# Side-chain changes in a minibinder against a PaaX-like repressor

The target was the bacterial transcriptional repressor PaaX-like central Cas2-like domain-containing protein.

Target sequence: MKQKIILLLASGVVLGLTRSPRSYFKILKGVASEWKEIEKRRLYSIVKEFYQNRLVDFKEKEDGTVEIVLTKDGRKKALSFKIDEIKIKKPEKWDSKWRVVVFDIPEKKKAAREALRKKLKDLKFIELQKSVFINPYECEDEIDFIVEFFQIRPYVRYLRAEYFTNEEQLRIKFNLI

Starting binder sequence: QPPNILFSFWVKGYSYKKLKLQTKLLLAMGFDFRFVPDGEDPDDLNTPAAKKLRKETEKILKELQ

Co-folded model of the target and the binder:
Amino acid sequence: MKQKIILLLASGVVLGLTRSPRSYFKILKGVASEWKEIEKRRLYSIVKEFYQNRLVDFKEKEDGTVEIVLTKDGRKKALSFKIDEIKIKKPEKWDSKWRVVVFDIPEKKKAAREALRKKLKDLKFIELQKSVFINPYECEDEIDFIVEFFQIRPYVRYLRAEYFTNEEQLRIKFNLI
Amino acid sequence: QPPNILFSFWVKGYSYKKLKLQTKLLLAMGFDFRFVPDGEDPDDLNTPAAKKLRKETEKILKELQ
Repeated sequence: MKQKIILLLASGVVLGLTRSPRSYFKILKGVASEWKEIEKRRLYSIVKEFYQNRLVDFKEKEDGTVEIVLTKDGRKKALSFKIDEIKIKKPEKWDSKWRVVVFDIPEKKKAAREALRKKLKDLKFIELQKSVFINPYECEDEIDFIVEFFQIRPYVRYLRAEYFTNEEQLRIKFNLI
Repeated sequence: QPPNILFSFWVKGYSYKKLKLQTKLLLAMGFDFRFVPDGEDPDDLNTPAAKKLRKETEKILKELQ
């Protein structure tokens, strides 16, 4: 619950980073249906907890209204939650196509390059060769968010392939028939 | 007796479509809200970006009524 609330508070920043706003909106829409009946007292209690944890700022207005805005730390935490929650959905039936991520990231962005490698491995990509990673499942929206988050879009390509040589070994590794 | 809460949302790199999607969500949740241009002082209501954002939000609200 609380993690979804802070992601909602950061939604204007996250939407600015994604090329596929509809997929992010689907996640938030599920939260909105839960929130239709939330009590104002419970919401205020959650927001006070965020203030105590320095994730939001409180501003008291002259009319007694309290204005809430994410702090720099709250924004950073929300973005890190989003990047950590990214998962590739396994379909019921594989479409027999491969997804390949290829990159050539300059040395001055070494930290982002290594973070991308780590994230691709966490998402169960297999490294075919240096800077060439493969996964059987659709993940263009997930890759889009990652490359925008790390600010490396010019250096990264996403490919869909119907065939490549020696793919049988990869089918075994991904348990595909 | 909790106070009324106004949520201020940072907005970065928006398009009209993205802003409309976010506005629909916030209305569905019943928030009192406003948008603040990312990287600006939230209290500075008179910047060109802040004025534009309010004007576009008002246009969206009319479309969704």

All structures and binding effects here were predicted rather than measured, so any of them may be mistaken.

## 1. Asn4Gln and Asp38Gln

The first design changed two of the binder's loop residues. Asn4 hydrogen-bonded to target Lys40 and paired its backbone with target Val66, while Asp38 formed a salt bridge with target Arg75.

The design ranked about level with the start, which remained the incumbent. Gln4 kept the backbone pairing but lost the bond to Lys40. Gln38 gave up the salt bridge, instead touching target Val13 and hydrogen-bonding to target Glu148. Either the gains offset the losses, or these polar contacts contributed little to begin with.

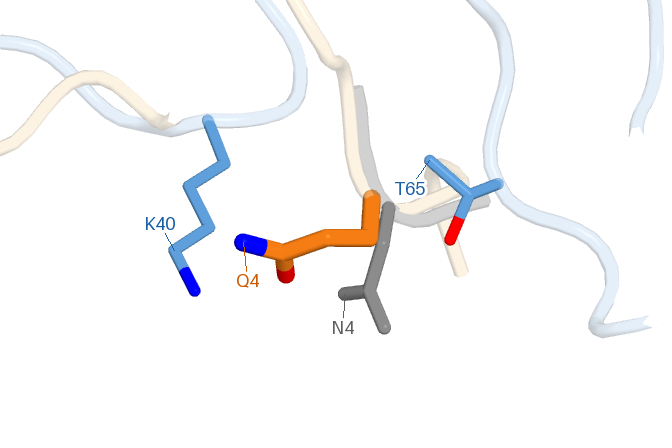
Asn4Gln near target Lys40 and Thr65, with the old side chain in gray, the new one in orange and target residues in blue. The close-ups each come from a single predicted structure, whose polar contacts are dashed; the discussion ignores those that don't recur across predictions.

## 2. Leu6Met and Phe7Trp

Both positions lay in the binder's first strand. Leu6 made backbone hydrogen bonds with target Val66 and Ile68 and rested against Glu67. Phe7 sat among target Leu9, Leu43 and Ile68.

This pair was expected to hurt badly and was dropped. The binder could no longer be placed reliably on the target, so there were no new contacts to read. Tryptophan's larger ring may have overfilled the space around Phe7, though a contribution from Met6 could not be excluded.

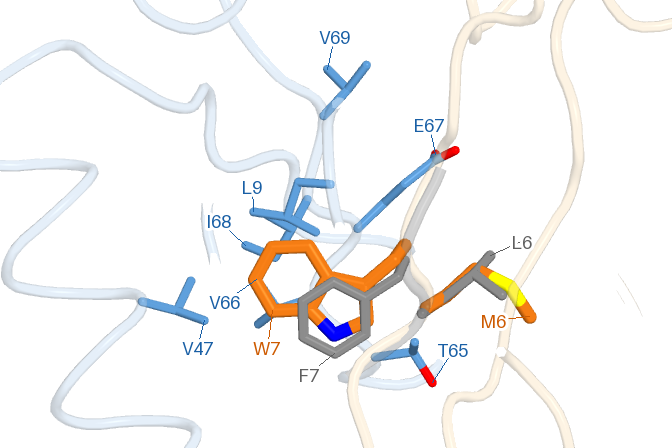
Phe7Trp and Leu6Met laid onto the incumbent's pose, with target Leu9, Val47 and Thr65 through Val69.

## 3. Ser8Val and Tyr14Met

Binder Ser8, in the first strand, hydrogen-bonded to target Glu67, touched Val69 and paired its backbone with Ile68. Binder Tyr14, in the following loop, had no consistent contact with the target.

The design ranked higher and became the incumbent. Val8 kept the backbone pairing and packed against target Glu67 and Val69, while Met14 reached target Leu15 and Gly16. Valine favors strand geometry and offers more nonpolar surface than serine, which may have outweighed the lost hydrogen bond. The methionine's new packing was an equally plausible source of the gain.

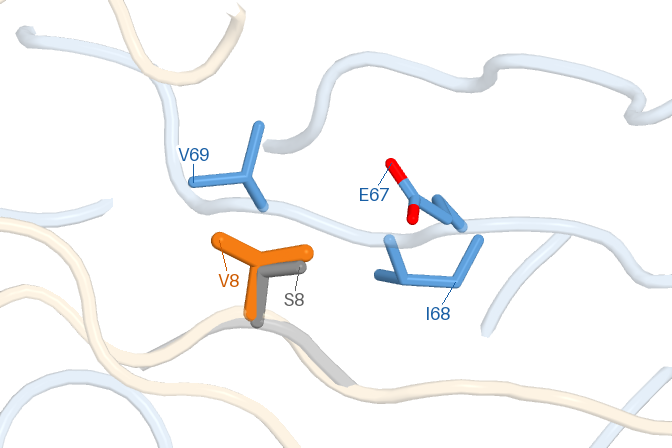
Ser8Val beside target Glu67, Ile68 and Val69.

## 4. Val11His

Val11, at the end of the binder's first strand, only grazed target Gly12.

Histidine here ranked far lower, so valine stayed. No dependable bound arrangement emerged. Glycine lets a partner come very close to the target's backbone, and a bulkier, polar ring probably could not fit there. A light contact evidently did not mean the position was free to vary.

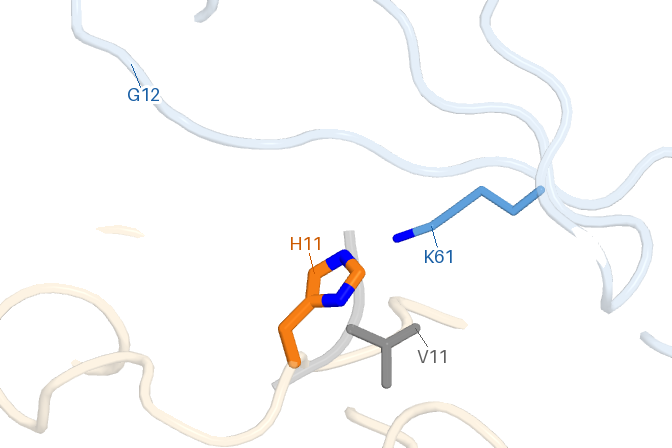
Val11His with target Gly12 and Lys61.

## 5. Leu6Tyr and Asp38Met

In the incumbent, strand residue Leu6 lay against target Glu67 and paired with the backbone of Val66 and Ile68. Binder loop residue Asp38 touched target Val13 and formed its salt bridge with Arg75.

Together the changes were expected to make little difference, and neither was kept. Tyr6 reproduced leucine's contacts, and Met38 packed against target Val13 and Arg75 without the charge pairing. Backbone hydrogen bonds need no particular side chain, which may explain the tolerance at position 6. As in design 1, the salt bridge looked replaceable.

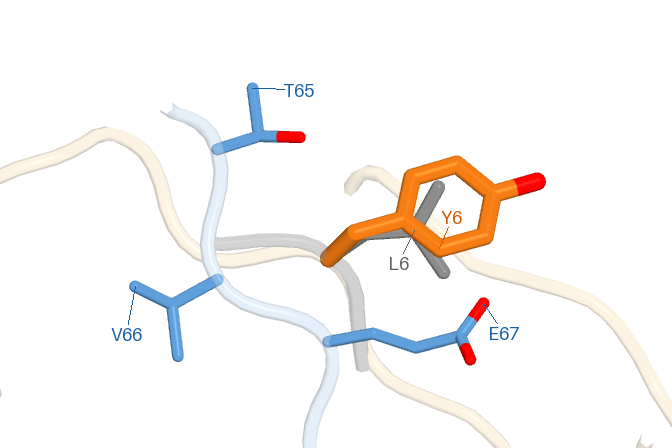
Leu6Tyr alongside target Thr65, Val66 and Glu67.

## 6. Phe31Ile

Phe31, in the loop after the binder's first helix, leaned on target Trp35.

Isoleucine was expected to help, and it was carried into the new incumbent. Ile31 still touched Trp35, while binder Ile5 picked up target Ile68 and binder Gln22 regained target Leu15. The contact at position 31 did not itself explain the gain, but a smaller side chain may have let the surrounding interface settle more closely.

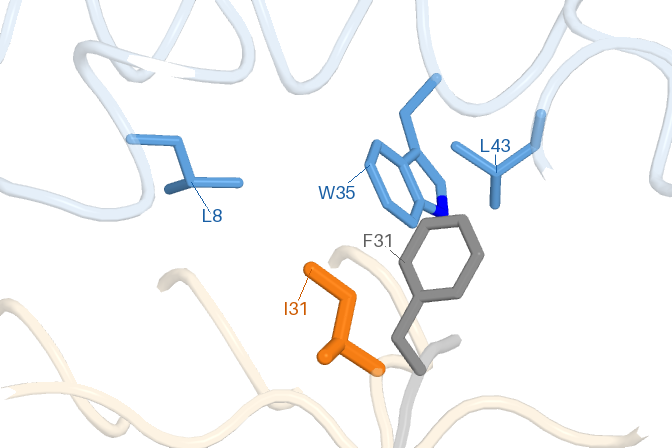
Phe31Ile with target Leu8, Trp35 and Leu43.

## 7. Trp10Val and Leu21Glu

Trp10, in the binder's first strand, packed against target Val69 and hydrogen-bonded to the backbone of target Leu70. Leu21, in the binder's first helix, touched target Phe25.

Ranking higher, this design took over as the incumbent. Val10 gave up the tryptophan's contacts and met target Val13 instead. Glu21 still lay against Phe25, presumably through the nonpolar part of its side chain. A compact strand-forming residue may have suited position 10, and glutamate may have suited a partly exposed helix site, but this design could not separate the two effects.

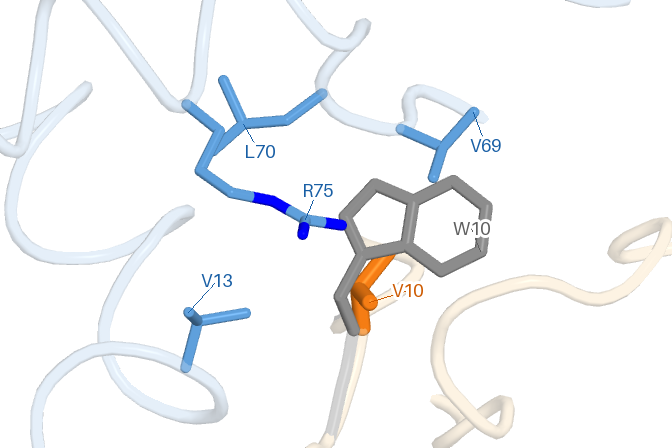
Trp10Val among target Val13, Val69, Leu70 and Arg75.

## 8. Phe9Tyr

The binder's Phe9 projected from the first strand onto Leu8 and Leu9 of a target helix.

Although tyrosine added only a hydroxyl, the design ranked far below the incumbent and was set aside. The prediction gave no trustworthy placement of the binder. The likely problem was burying a polar group among leucine side chains, which offer it no hydrogen-bond partner and may have left it no room.

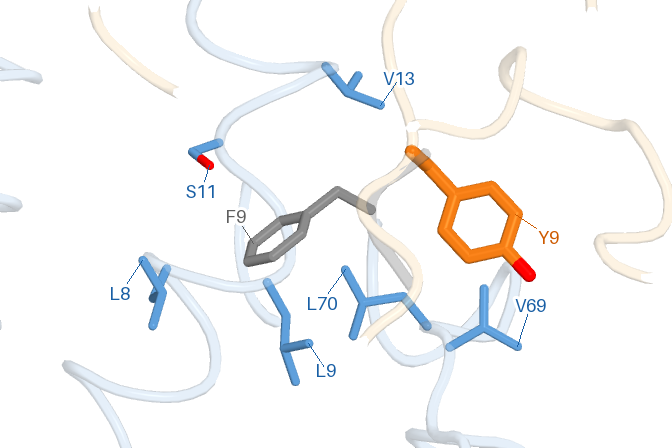
Phe9Tyr laid onto the incumbent's pose, with target Leu8, Leu9, Ser11, Val13, Val69 and Leu70.

## 9. Asn4Leu and Leu6Gln

By this point, binder loop residue Asn4 held only its backbone bond to target Val66. Leu6 still paired with the target strand and touched target Glu67.

The combination was expected to hurt and was not adopted. Those contacts all survived, and Gln6 even added a hydrogen bond to target Lys61, so the contacts did not account for the decline. An exposed hydrogen bond often adds little, because water competes for both partners.

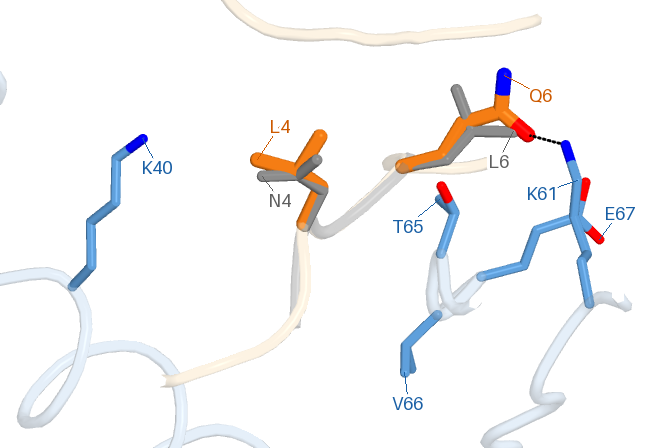
Leu6Gln and Asn4Leu with target Lys40, Lys61, Thr65, Val66 and Glu67.

## 10. Met29Leu

Met29, near the end of the binder's first helix, nestled among target Leu8, Val31, Ala32 and Trp35.

Leucine ranked lower, leaving methionine in place. Leu29 retained most of the packing and gained a hydrogen bond from its backbone to target Trp35, but it no longer reached target Val31. Methionine's longer, unbranched side chain probably filled this patch more completely.

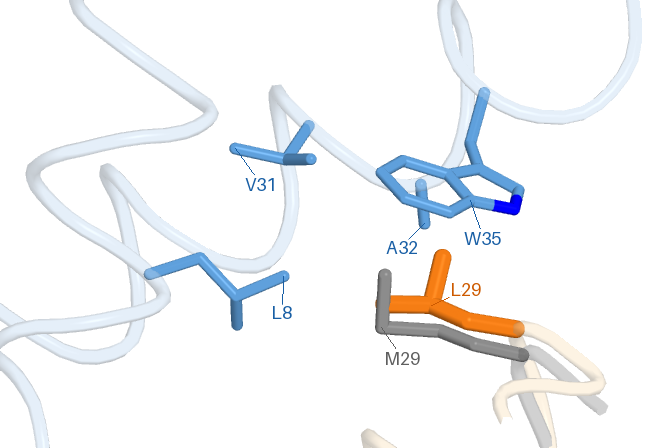
Met29Leu against target Leu8, Val31, Ala32 and Trp35.

## 11. Gly13Gln and Leu25Trp

Gly13, in a binder loop, just brushed target Gly16. Leu25, in the binder's first helix, packed against target Leu28 and Lys29.

These changes were expected to hurt a great deal, and the incumbent stood. Gln13 still made only glancing contact, while Trp25 lay on target Phe25, Lys29 and Ala32, having lost Leu28. Binder Lys18 also lost its packing against target Leu15. The large ring may have displaced the helix, or the loop may have needed glycine's backbone freedom.

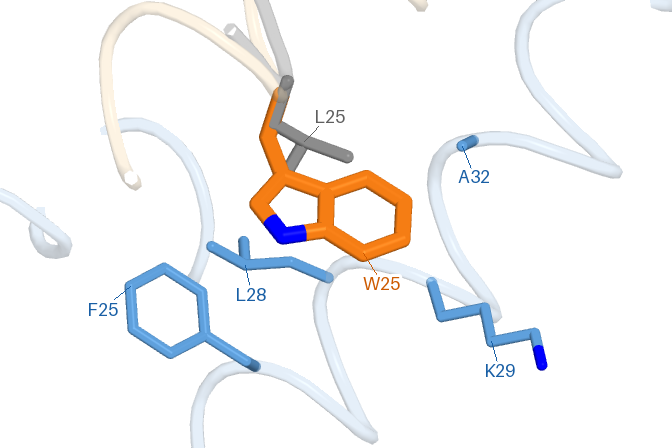
Leu25Trp with target Phe25, Leu28, Lys29 and Ala32.

## 12. Pro2Tyr and Pro3Thr

In the binder's N-terminal loop, Pro2 touched target Lys40, Arg41 and Tyr44, and Pro3 touched target Tyr44 and Val66.

The design ranked lower, so both prolines were retained. Tyr2 kept the same partners, but Thr3 lost Tyr44, and binder Phe7 lost target Ile68. Proline restricts the backbone and packs well against aromatic rings, so the replacements may have loosened the segment leading into the strand.

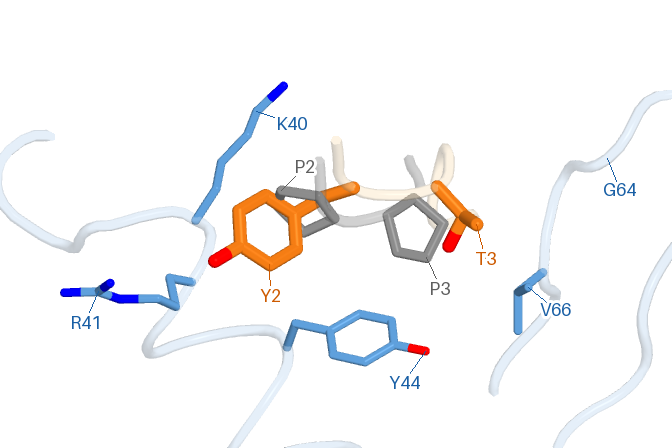
Pro2Tyr and Pro3Thr near target Lys40, Arg41, Tyr44, Gly64 and Val66.

## 13. Phe9Lys and Gly13Ala

Binder strand residue Phe9 rested on target Leu8 and Leu9, while binder Gly13 made slight contact with target Gly16 from its loop.

This design ranked far lower and was discarded, with no convincing complex predicted. Placing a charge against leucines was the likelier cause, in line with the tyrosine result at position 9. Still, both designs that replaced Gly13 fell sharply, so alanine could have contributed too.

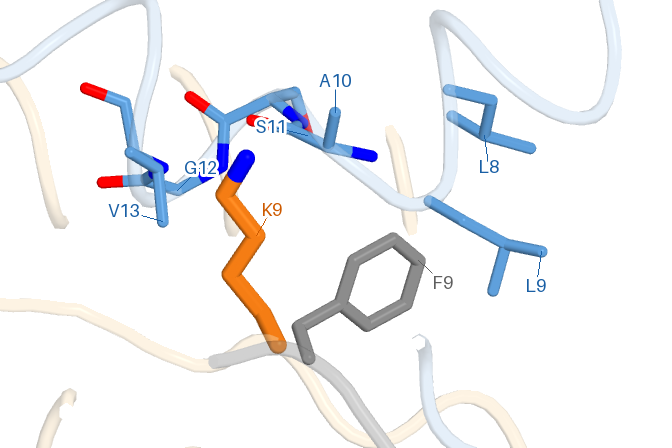
Phe9Lys laid onto the incumbent's pose, beside target Leu8 through Val13.

## 14. Gln22Asn

From the binder's first helix, Gln22 hydrogen-bonded to target Ser11 and packed against target Leu15.

Shortening it by one methylene was expected to hurt severely, and glutamine stayed. Asn22 kept both interactions, leaving the size of the drop unexplained. Perhaps the shorter amide reached Ser11 only with poorer geometry or by pulling on the helix.

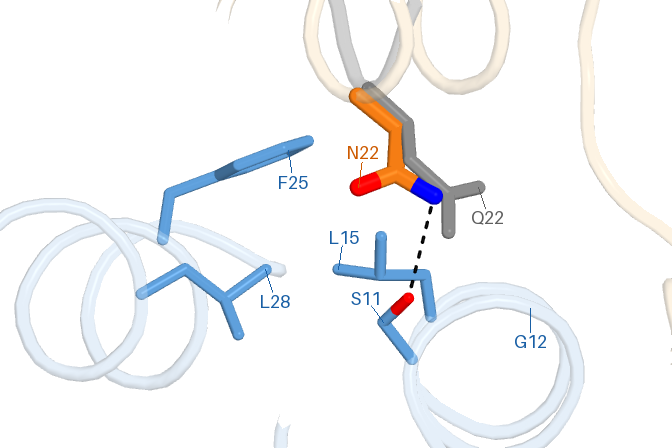
Gln22Asn with target Ser11, Gly12, Leu15, Phe25 and Leu28.

## 15. Val10Ala and Asp43Leu

Binder strand residue Val10 touched target Val13. Asp43, in a binder loop, formed a salt bridge with target Lys59 but also sat near the like charge of target Glu67.

The pair ranked below the incumbent and was not kept. Ala10 only skimmed target Gly12 and Val13, Leu43 lay against Lys59, and binder Val8 lost its contact with Glu67. Thinner packing, the missing salt bridge or both may have outweighed any relief from charge repulsion.

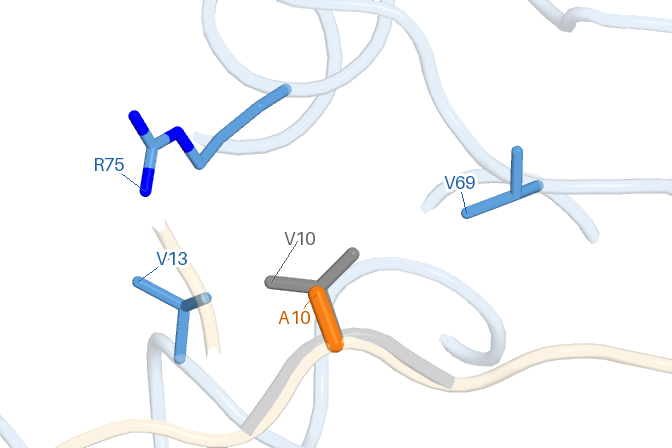
Val10Ala with target Val13, Val69 and Arg75.

## 16. Val10Tyr

Here the binder's Val10, which packed against target Val13, was changed on its own.

Tyrosine was expected to hurt, so valine remained. Tyr10 left Val13 for target Val69, which Trp10 had also touched, and binder Val8 lost its packing against target Ile68. Taken with the tryptophan and alanine designs, this suggested that a medium-sized side chain fitted best against Val13, although only the tyrosine comparison isolated the position.

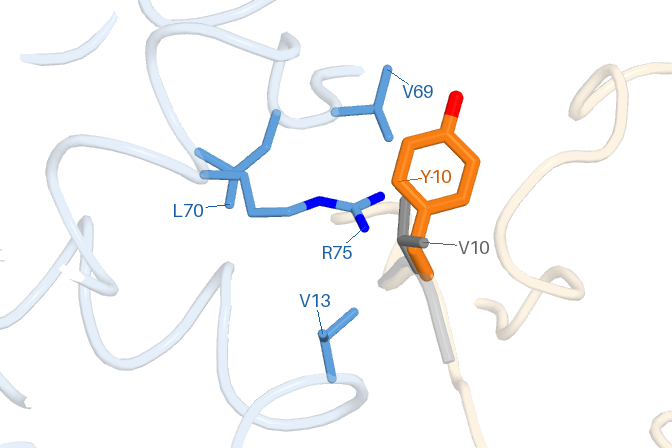
Val10Tyr among target Val13, Val69, Leu70 and Arg75.

## What the predictions favored

The best overall was design 7, which carried Ser8Val, Trp10Val, Tyr14Met, Leu21Glu and Phe31Ile. It ranked far higher than the start, and its interface was predicted with confidence.

Final binder sequence: QPPNILFVFVVKGMSYKKLKEQTKLLLAMGIDFRFVPDGEDPDDLNTPAAKKLRKETEKILKELQ

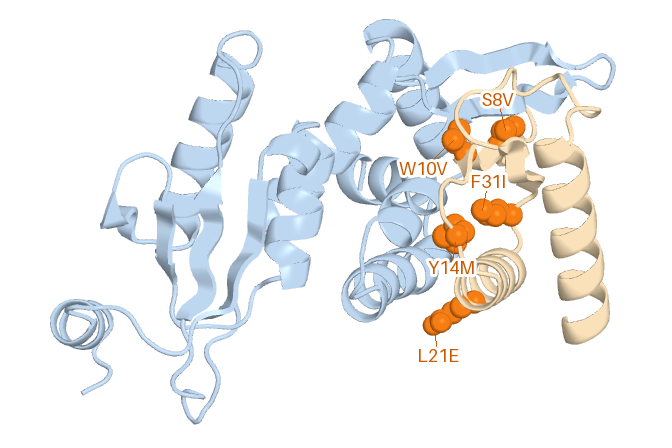
The whole final complex, with the target in pale blue, the binder in pale orange and side chains that differ from the start as orange spheres.

The predictions favored a binder strand paired with the backbone of target Val66 and Ile68 and lined with closely fitting nonpolar side chains. That meant phenylalanine at binder positions 7 and 9, facing the target's leucines, and compact valines at 8, 10 and 11. In the binder's loops, the preferred design kept Pro2, Pro3 and Gly13, with Met14 reaching target Leu15.

On the binder's helix, the predictions favored the full length of Gln22 for target Ser11, a moderately sized Leu25, and a flexible Met29 that joined the nearby loop's Ile31 against target Trp35. Binder positions 4, 6 and 38 accepted some substitutions, and the salt bridge to target Arg75 appeared optional.

The clearest things to avoid were a polar group at binder position 9, histidine at 11 and a shorter amide at 22, followed by tyrosine at 10 and leucine at 29. Tryptophan at 7 or 25 and replacement of Gly13 also looked risky, though these were seen only in paired changes.